User: What is the target, and where does the binder sit?

Expert: It is a DUF2116 family Zn-ribbon domain-containing protein from Belliella, possibly just one domain of it. The site spans a helix and neighboring strands and loops, with hydrophobic patches among charged residues. In this conversation, structures and binding effects alike are inferred by computation, not observed.

User: Here is the target sequence: MIIEKRYCKKCNEPIYGRSDKVFCDDGCRNAYNNIHRKETNDCVVKIYKQLRLNRKILEKIYTGGVGNVRVPRNKMLKLGYNFLYLTNFQVDYKGDQYEYCFDYGYLVLDKDWVLVVKDMFE

The starting design is this 94-residue minibinder: DDDADRLSISELVEEFRQEFREFVRELRRSRDRRSRRRILREFRRFQARIVQKLDERIAALNDPDARFFALQLLRQIRKSRRQFLAYLRRLDRQ

This is the structural model for those sequences.
């Protein structure tokens, strides 16, 4: 019988015993689950999930129009957009401020309006 | 607690984004180089304050993934001075 070597997800040491064992012992399992369940799942999932939702909202608005789309901030809020979450922001040579969630973003027009754009910067 | 530091970081980044837009608007309305240099000094003080507060909050984060995303936004805040200067110089050439 050929037995494949397996490694602990927490400490990366070899595992011996049952084929369904993924941790050295209960200590490593509990530490991994507590750390990753509480902090990694909550933090990374919330941030990434909101960023992807924001991108999906921007994409839907952009593809629903012809070219760039002027839209009220309130409409974006009603769709579930969260302006605290972004992957990038910058000011171009003309003084225009852009804020992005991945490959979609918006130009900030004023406190009530944005212009939804697709990433044109390389 | 990471949740409180994460919220504080998001609020600091939002504060910076809002004020950065106002500083750019002040540059756009400016009429001479002396006022643009004053606006630049005010911007640099503001940016330094936000960077300092962000450094403190990010250092307190325990989650490495939350720290990674916050550091990427801090990097953009640090780069913003170059973008601000570029726009200022464009206005000076007009």
């Amino acid at each position: 019988m050929i037995i494949e070597k397996r490694y602990c997800k927490k400490c990366n040491e070899p595992i011996y015993g049952r084929s369904d064992k993924v941790f050295c012992d209960d200590g490593c399992r509990n530490a991994y689950n507590n750390i990753h369940r509480k902090e990694t799942n909550d933090c990374v999932v919330k941030i990434y999930k909101q960023l992807r939702l924001n991108r999906k909202i921007l994409e839907k608005i952009y593809t629903g129009g012809v070219g760039n789309v002027r839209v009220p901030r309130n409409k974006m809020l009603k769709l579930g957009y969260n302006f605290l979450y972004l992957t990038n922001f910058q000011v171009d040579y003309k003084g225009d401020q852009y804020e992005y969630c991945f490959d979609y973003g918006y130009l900030v027009l004023d406190k009530d309006w944005v212009l939804v754009v697709k990433d044109m910067f390389e | 607690d990471d949740d409180a530091d994460r919220l504080s970081i998001s609020e600091l980044v939002e504060e910076f984004r809002q004020e950065f837009r106002e500083f750019v608007r002040e540059l756009r309305r400016s009429r001479d180089r002396r006022s643009r240099r004053r606006i630049l000094r005010e911007f640099r003080r503001f940016q330094a304050r936000i960077v300092q507060k962000l450094d403190e909050r990010i250092a307190a984060l325990n989650d490495p993934d939350a720290r990674f995303f916050a550091l990427q936004l801090l990097r953009q805040i640090r780069k913003s001075r170059r973008q601000f200067l570029a726009y200022l110089r464009r206005l000076d050439r007009q």

Each trial makes replacements in the binder and is compared with the parent sequence, the best design so far. What happens with D to K at position 65 and I to N at position 77?

Expert: D65 rests against target V44, and I77 against target F89, both from the binder's third helix. The pair is predicted to destabilize the complex greatly, leaving no reliable pose. Polar asparagine may be a poor neighbor for F89's ring, though the charge reversal could also matter.

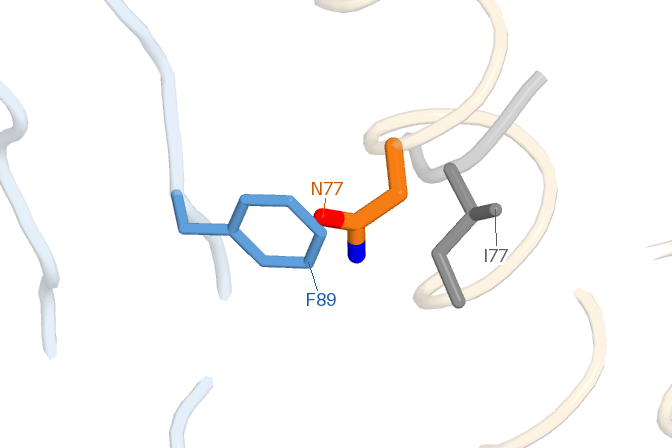
I to N at position 77, overlaid on the parent's pose near target F89, with the old side chain gray, the new orange and target residues blue. These views use one predicted model apiece and draw its polar contacts as dashes; some don't hold up in repeat predictions, and the text doesn't count them.

User: What about E to R at position 14 and Q to Y at position 76?

Expert: E14, in the first helix, touches target L84, while Q76 meets target N88 and F89. Predicted binding is much weaker, and the binder's placement becomes uncertain. Both newcomers are larger, so crowding is possible.

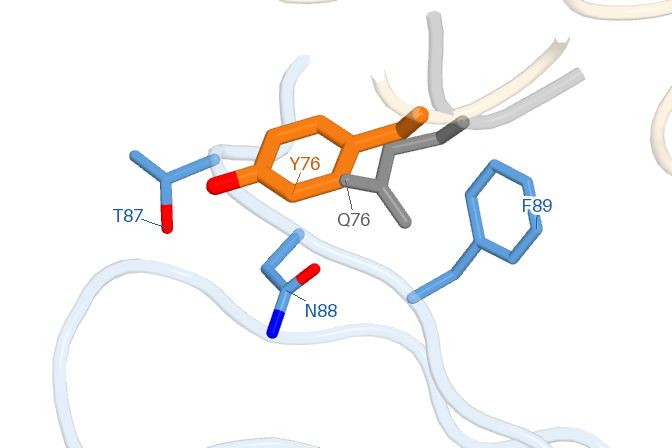
Q to Y at position 76, beside target T87, N88 and F89.

User: And F to M at position 20 with I to Y at position 77?

Expert: F20 lies on target V91, and I77 on target F89. This trial is predicted to destabilize the complex severely, with no dependable pose. Flexible methionine may cover V91 poorly, or tyrosine may not fit isoleucine's space.

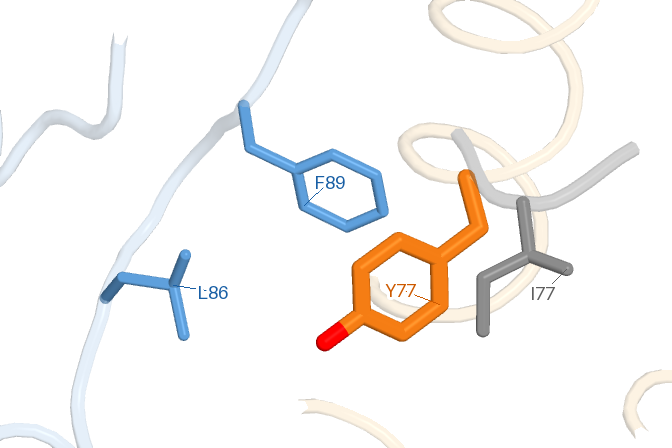
Y replacing I at position 77, overlaid on the parent's pose near target L86 and F89.

User: Next is S to A at position 10 and D to K at position 63.

Expert: S10 grazes target L84, and D63, in a loop, contacts target C43. Predicted binding is essentially unchanged, so the parent sequence stays. A10 still grazes L84, while K63 only brushes target E39, suggesting that the original contacts contribute little.

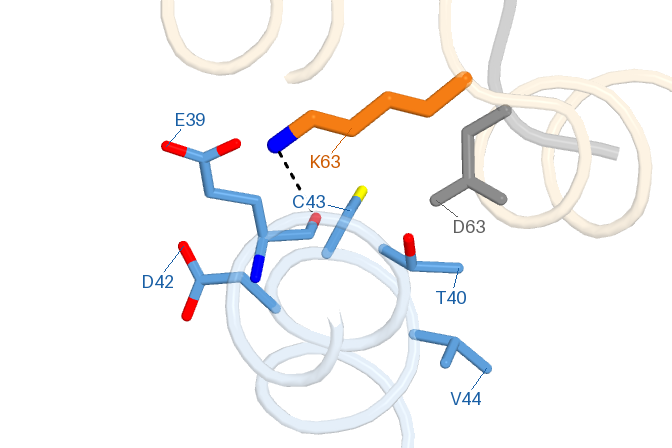
D to K at position 63, with target E39, T40, D42, C43 and V44.

User: How about R to K at position 28 and L to F at position 73?

Expert: R28 forms a salt bridge with target D96, and L73 sits against target L86. The complex is predicted to be far less stable, without a credible pose. Lysine keeps the charge but may lack arginine's reach, and phenylalanine may be too bulky.

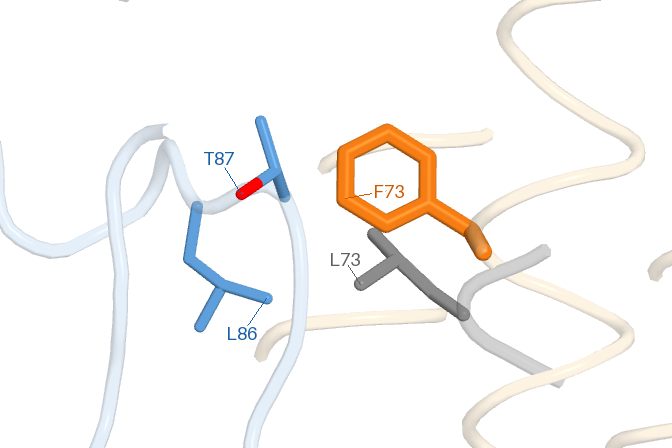
L to F at position 73, near target L86 and T87.

User: What of D to N at position 63 and I to W at position 77?

Expert: These residues touch target C43 and F89, respectively. Predicted binding is far weaker, and no trustworthy pose emerges. Position 63 tolerates lysine, so suspicion falls on the large tryptophan.

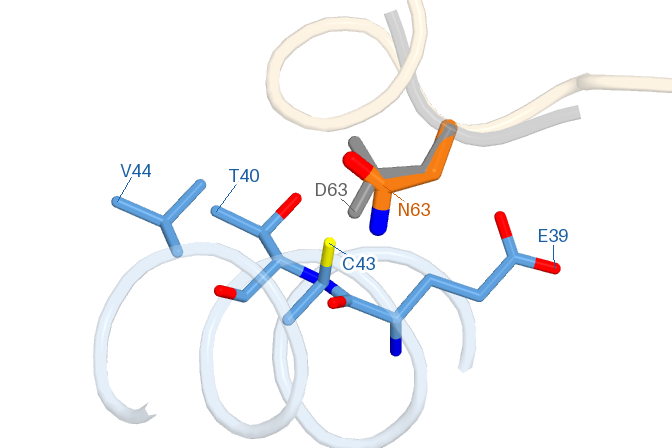
D to N at position 63, overlaid on the parent's pose near target E39, T40, C43 and V44.

User: What follows from R to F at position 6 and Y to F at position 87?

Expert: R6 leans on target C43 and I47, and Y87 on target K94 and G95. The pair is predicted to stabilize the complex greatly and becomes the parent sequence. F6 contacts target I47 and Y85, while F87 keeps tyrosine's partners. Elsewhere, binder D2 reaches target C43, E11 reaches target L84, and R28 hydrogen-bonds to target K94's backbone, though R17 loses its hydrogen bond to target Y106. An aromatic ring plausibly suits the hydrophobic I47 and Y85 patch better than charged arginine, but neither replacement is tested alone.

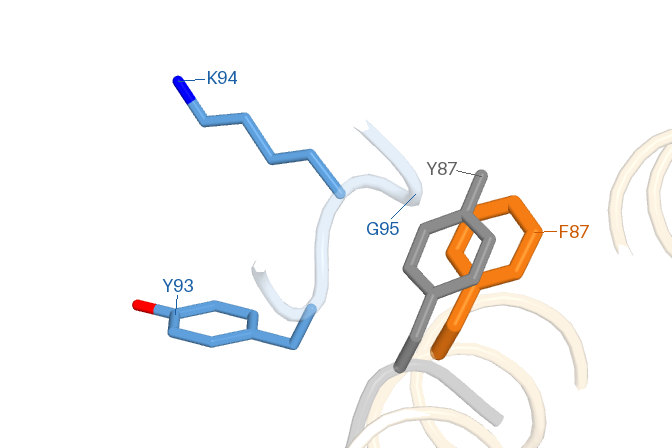
Y to F at position 87, beside target Y93, K94 and G95.

User: And D to G at position 3 with E to K at position 22?

Expert: D3 makes a salt bridge with target K46, and E22 has no lasting target contact. Predicted binding holds about level, and the parent sequence stays. G3 merely skims target C43, K22 finds no partner, and binder S10 slips off target L84. The salt bridge appears dispensable, perhaps because it is exposed to water.

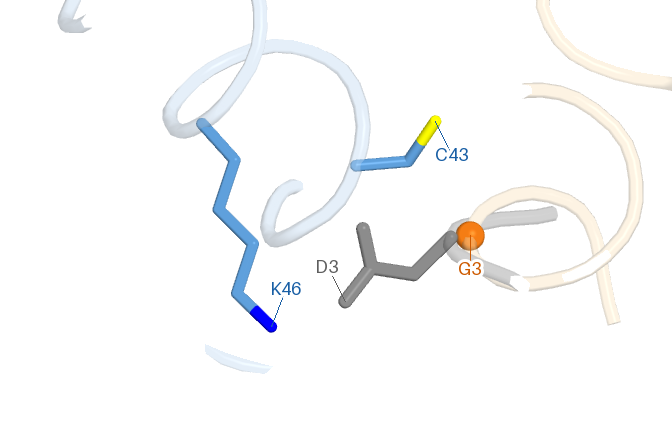
D to G at position 3, near target C43 and K46.

User: What about F to V at position 6 and A to V at position 86?

Expert: F6 covers target I47 and Y85, while A86 hardly reaches target Y93. This is predicted to destabilize the complex plainly. The binder shifts: V6 meets target F23, R29 and N33, and binder D3 trades its salt bridge for hydrogen bonds to the backbone of target V22 and F23. V86 has no steady partner. Valine may be too small to hold the original patch.

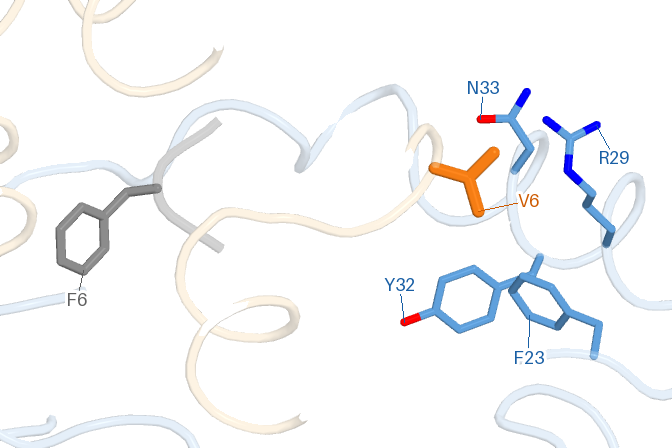
F to V at position 6, with the old binder overlaid on the new pose near target F23, R29, Y32 and N33.

User: Next is D to L at position 2 and F to E at position 87.

Expert: D2 touches target C43, and F87 lies along target K94 and G95. Predicted binding is much weaker, with no convincing pose. Glutamate's charge may sit badly against that loop's backbone, but the leucine cannot be excluded.

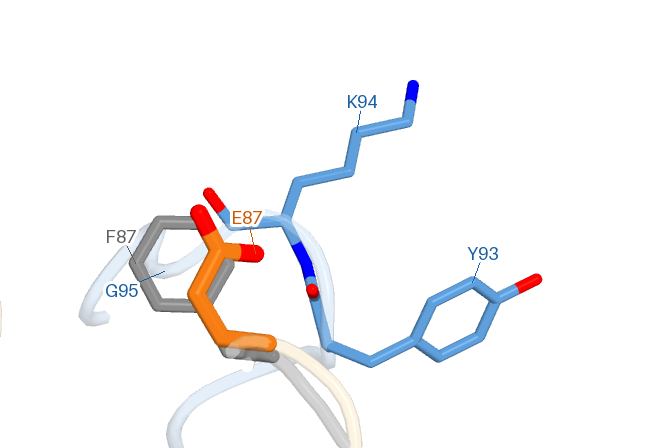
F to E at position 87, overlaid on the parent's pose near target Y93, K94 and G95.

User: How about S to V at position 10 and R to K at position 21?

Expert: S10 contacts target L84, and R21 contacts target V108. A large destabilization is predicted. K21 keeps its partner and V10 grazes target L84 and Y85, but binder L73 leaves target L86 and F89, and R17 stops packing against target E99. The local contacts don't explain this wider loosening.

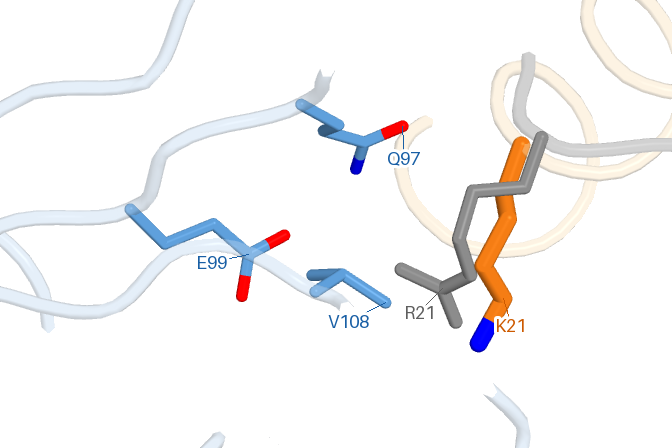
R to K at position 21, with target Q97, E99 and V108.

User: And F to M at both positions 6 and 20?

Expert: The rings rest on target I47 and Y85 and on target V91, respectively. Replacing them is predicted to destabilize the complex sharply, leaving the pose unresolved. Methionine is hydrophobic too, so a flat, rigid shape may matter at one or both positions.

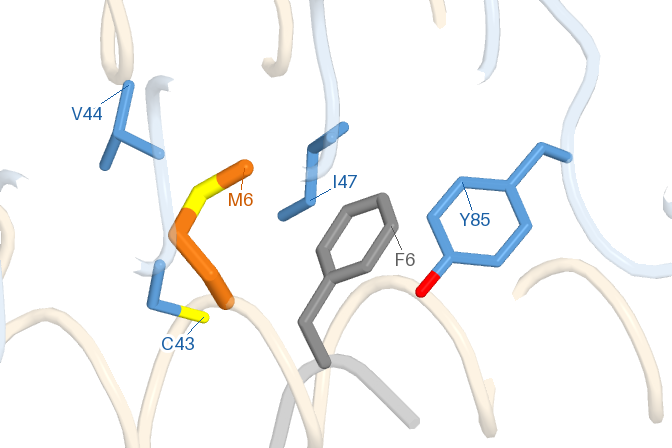
F to M at position 6, near target C43, V44, I47 and Y85.

User: What of R to E at position 17 and L to K at position 73?

Expert: R17 forms a salt bridge with target E99, hydrogen-bonds to target F83's backbone, and uses its own backbone to bond to target Q97. Both it and L73 lie against target L86 and F89. Predicted binding is far weaker, with no reliable pose. Glutamate probably repels E99, while lysine brings charge to a hydrophobic patch.

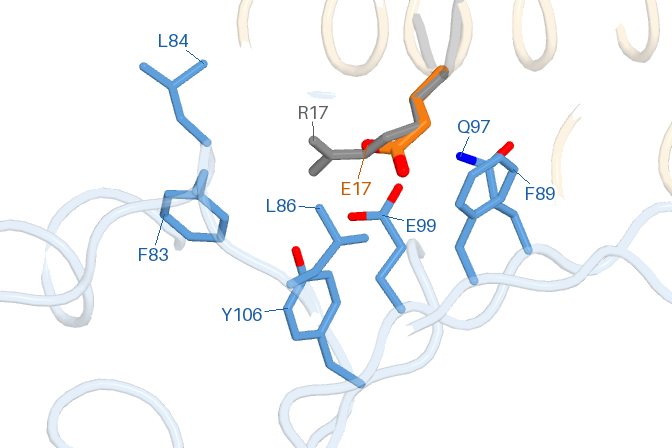
R to E at position 17, overlaid on the parent's pose among target F83, L84, L86, F89, Q97, E99 and Y106.

User: What about R to V at position 21 and R to S at position 28?

Expert: R21 reaches target V108, and R28 bonds to target K94's backbone. The complex is predicted to be greatly destabilized, and no pose is dependable. These short side chains probably cannot span the same distances.

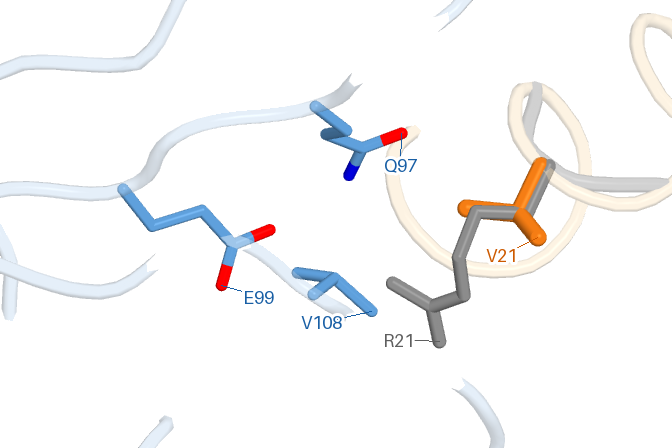
R to V at position 21, overlaid on the parent's pose near target Q97, E99 and V108.

User: And F to Y at position 20 with Q to H at position 76?

Expert: F20 covers target V91, while Q76 touches target N88 and F89 and hydrogen-bonds to N88. Predicted binding is about the same, so neither is kept. Y20 still covers V91, consistent with a preference for a ring. H76 retains both neighbors and bonds to F89's backbone instead, apparently an even exchange.

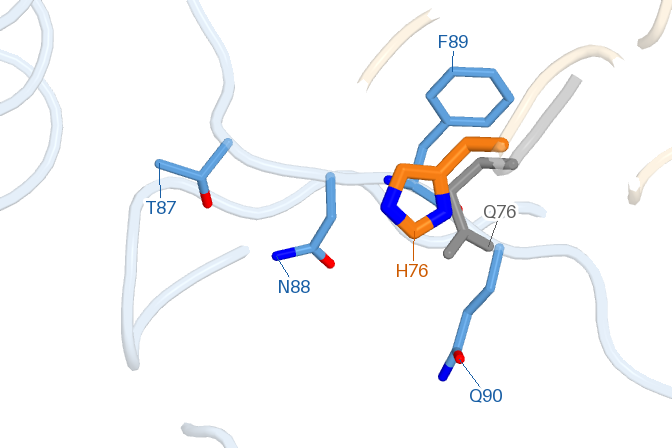
Q to H at position 76, beside target T87, N88, F89 and Q90.

User: Next is S to D at position 10 and F to I at position 16.

Expert: S10 adjoins target L84, and F16 meets target F89. This pair is predicted to destabilize the complex heavily, with the placement left uncertain. Charge beside L84 or the loss of ring-to-ring packing could be responsible.

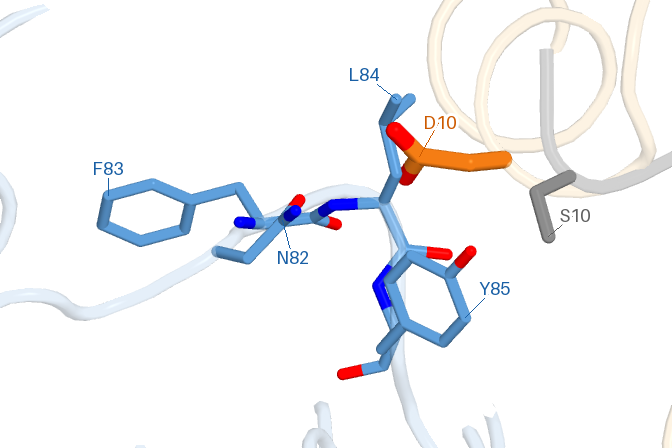
S to D at position 10, overlaid on the parent's pose near target N82, F83, L84 and Y85.

User: How about R to F at position 17 and R to Q at position 28?

Expert: R17 links target E99 and F83 while lying across target L86 and F89, and R28 bonds to target K94's backbone. Predicted binding is much weaker, without a credible pose. Phenylalanine offers packing but no salt bridge or side-chain hydrogen bond, and glutamine is shorter and uncharged, so either could contribute.

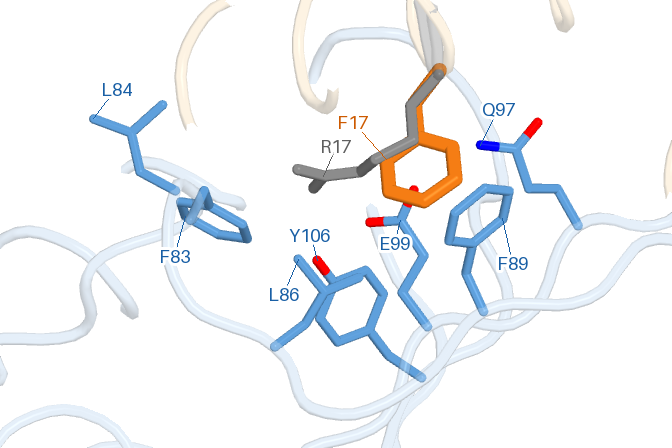
R to F at position 17, overlaid on the parent's pose among target F83, L84, L86, F89, Q97, E99 and Y106.

User: What of Q to N at position 76 and F to S at position 87?

Expert: Q76 bonds to target N88 and touches target F89, while F87 rests on target K94 and G95. Predicted binding is clearly stronger, and this becomes the parent sequence. N76 keeps its neighbors and hydrogen-bonds to F89's backbone, and S87 bonds to target Y93's backbone, although binder L73 loses target F89. Small polar groups may suit these exposed backbone atoms, but histidine makes a similar bond at position 76 without a predicted gain, so that bond may not explain it.

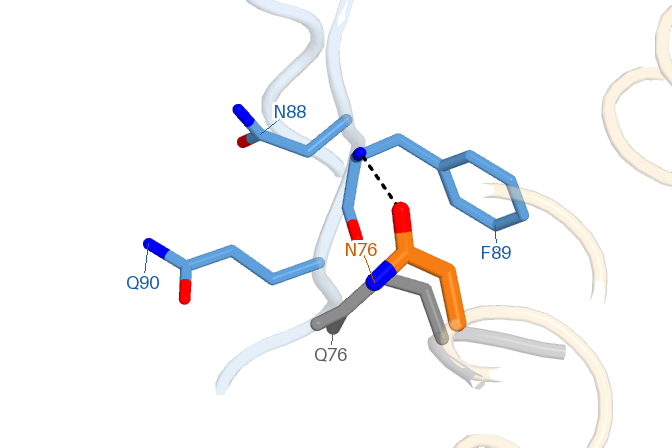
Q to N at position 76, with target N88, F89 and Q90.

User: And L to E at position 7 with E to Q at position 11?

Expert: L7 skims target L84, and E11 rests against it. The pair is predicted to stabilize the complex plainly and is carried forward. E7 brushes target L84 and Y85, Q11 only grazes L84, and binder A66 gains contact with target C43 and V44. A subtle reseating may help, though the replacements' own contacts don't explain the gain.

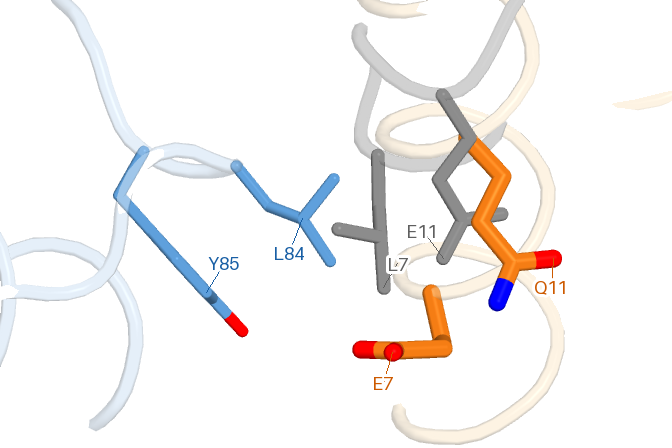
L to E at position 7 and E to Q at position 11, near target L84 and Y85.

User: Which design is best overall?

Expert: It carries F6, E7, Q11, N76 and S87. Its predicted binding is far stronger than the starting design's, and its interface is modelled with confidence.

Its sequence is: DDDADFESISQLVEEFRQEFREFVRELRRSRDRRSRRRILREFRRFQARIVQKLDERIAALNDPDARFFALQLLRNIRKSRRQFLASLRRLDRQ

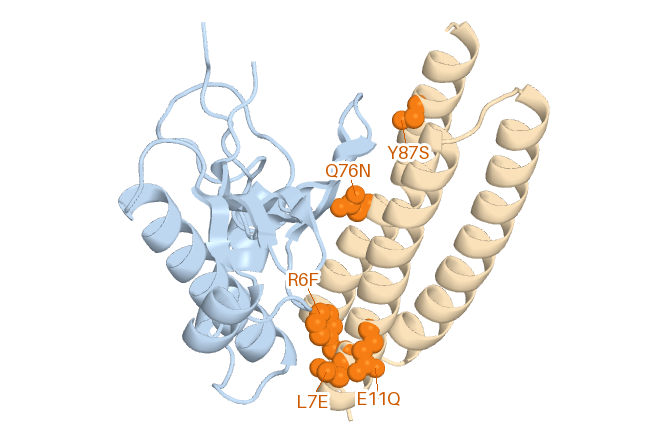
The final complex, with the target pale blue, the binder pale orange and side chains that differ from the start as orange spheres.

User: What does this target want from a binder?

Expert: Since replacements come in pairs, individual preferences are inferences. The predictions favor a hydrophobic interface: binder F6 on target I47 and Y85, F69 on target I47 and L51, F16 and I77 on target F89, and phenylalanine or tyrosine at position 20 on target V91. They also favor arginine at binder positions 17, 21 and 28, reaching target E99, V108 and D96, respectively, and small, neutral polar residues at 76 and 87, bonding to the target's backbone. Binder positions 3, 22 and 63 look more forgiving.

The predictions argue against replacing those arginines, even with lysine, or trading the rings at binder positions 6, 16 and 20 for nonaromatic side chains. They also disfavor bulky aromatics at 73, 76 and 77, polar residues at 73 and 77, and negative charge at 10, 17 and 87.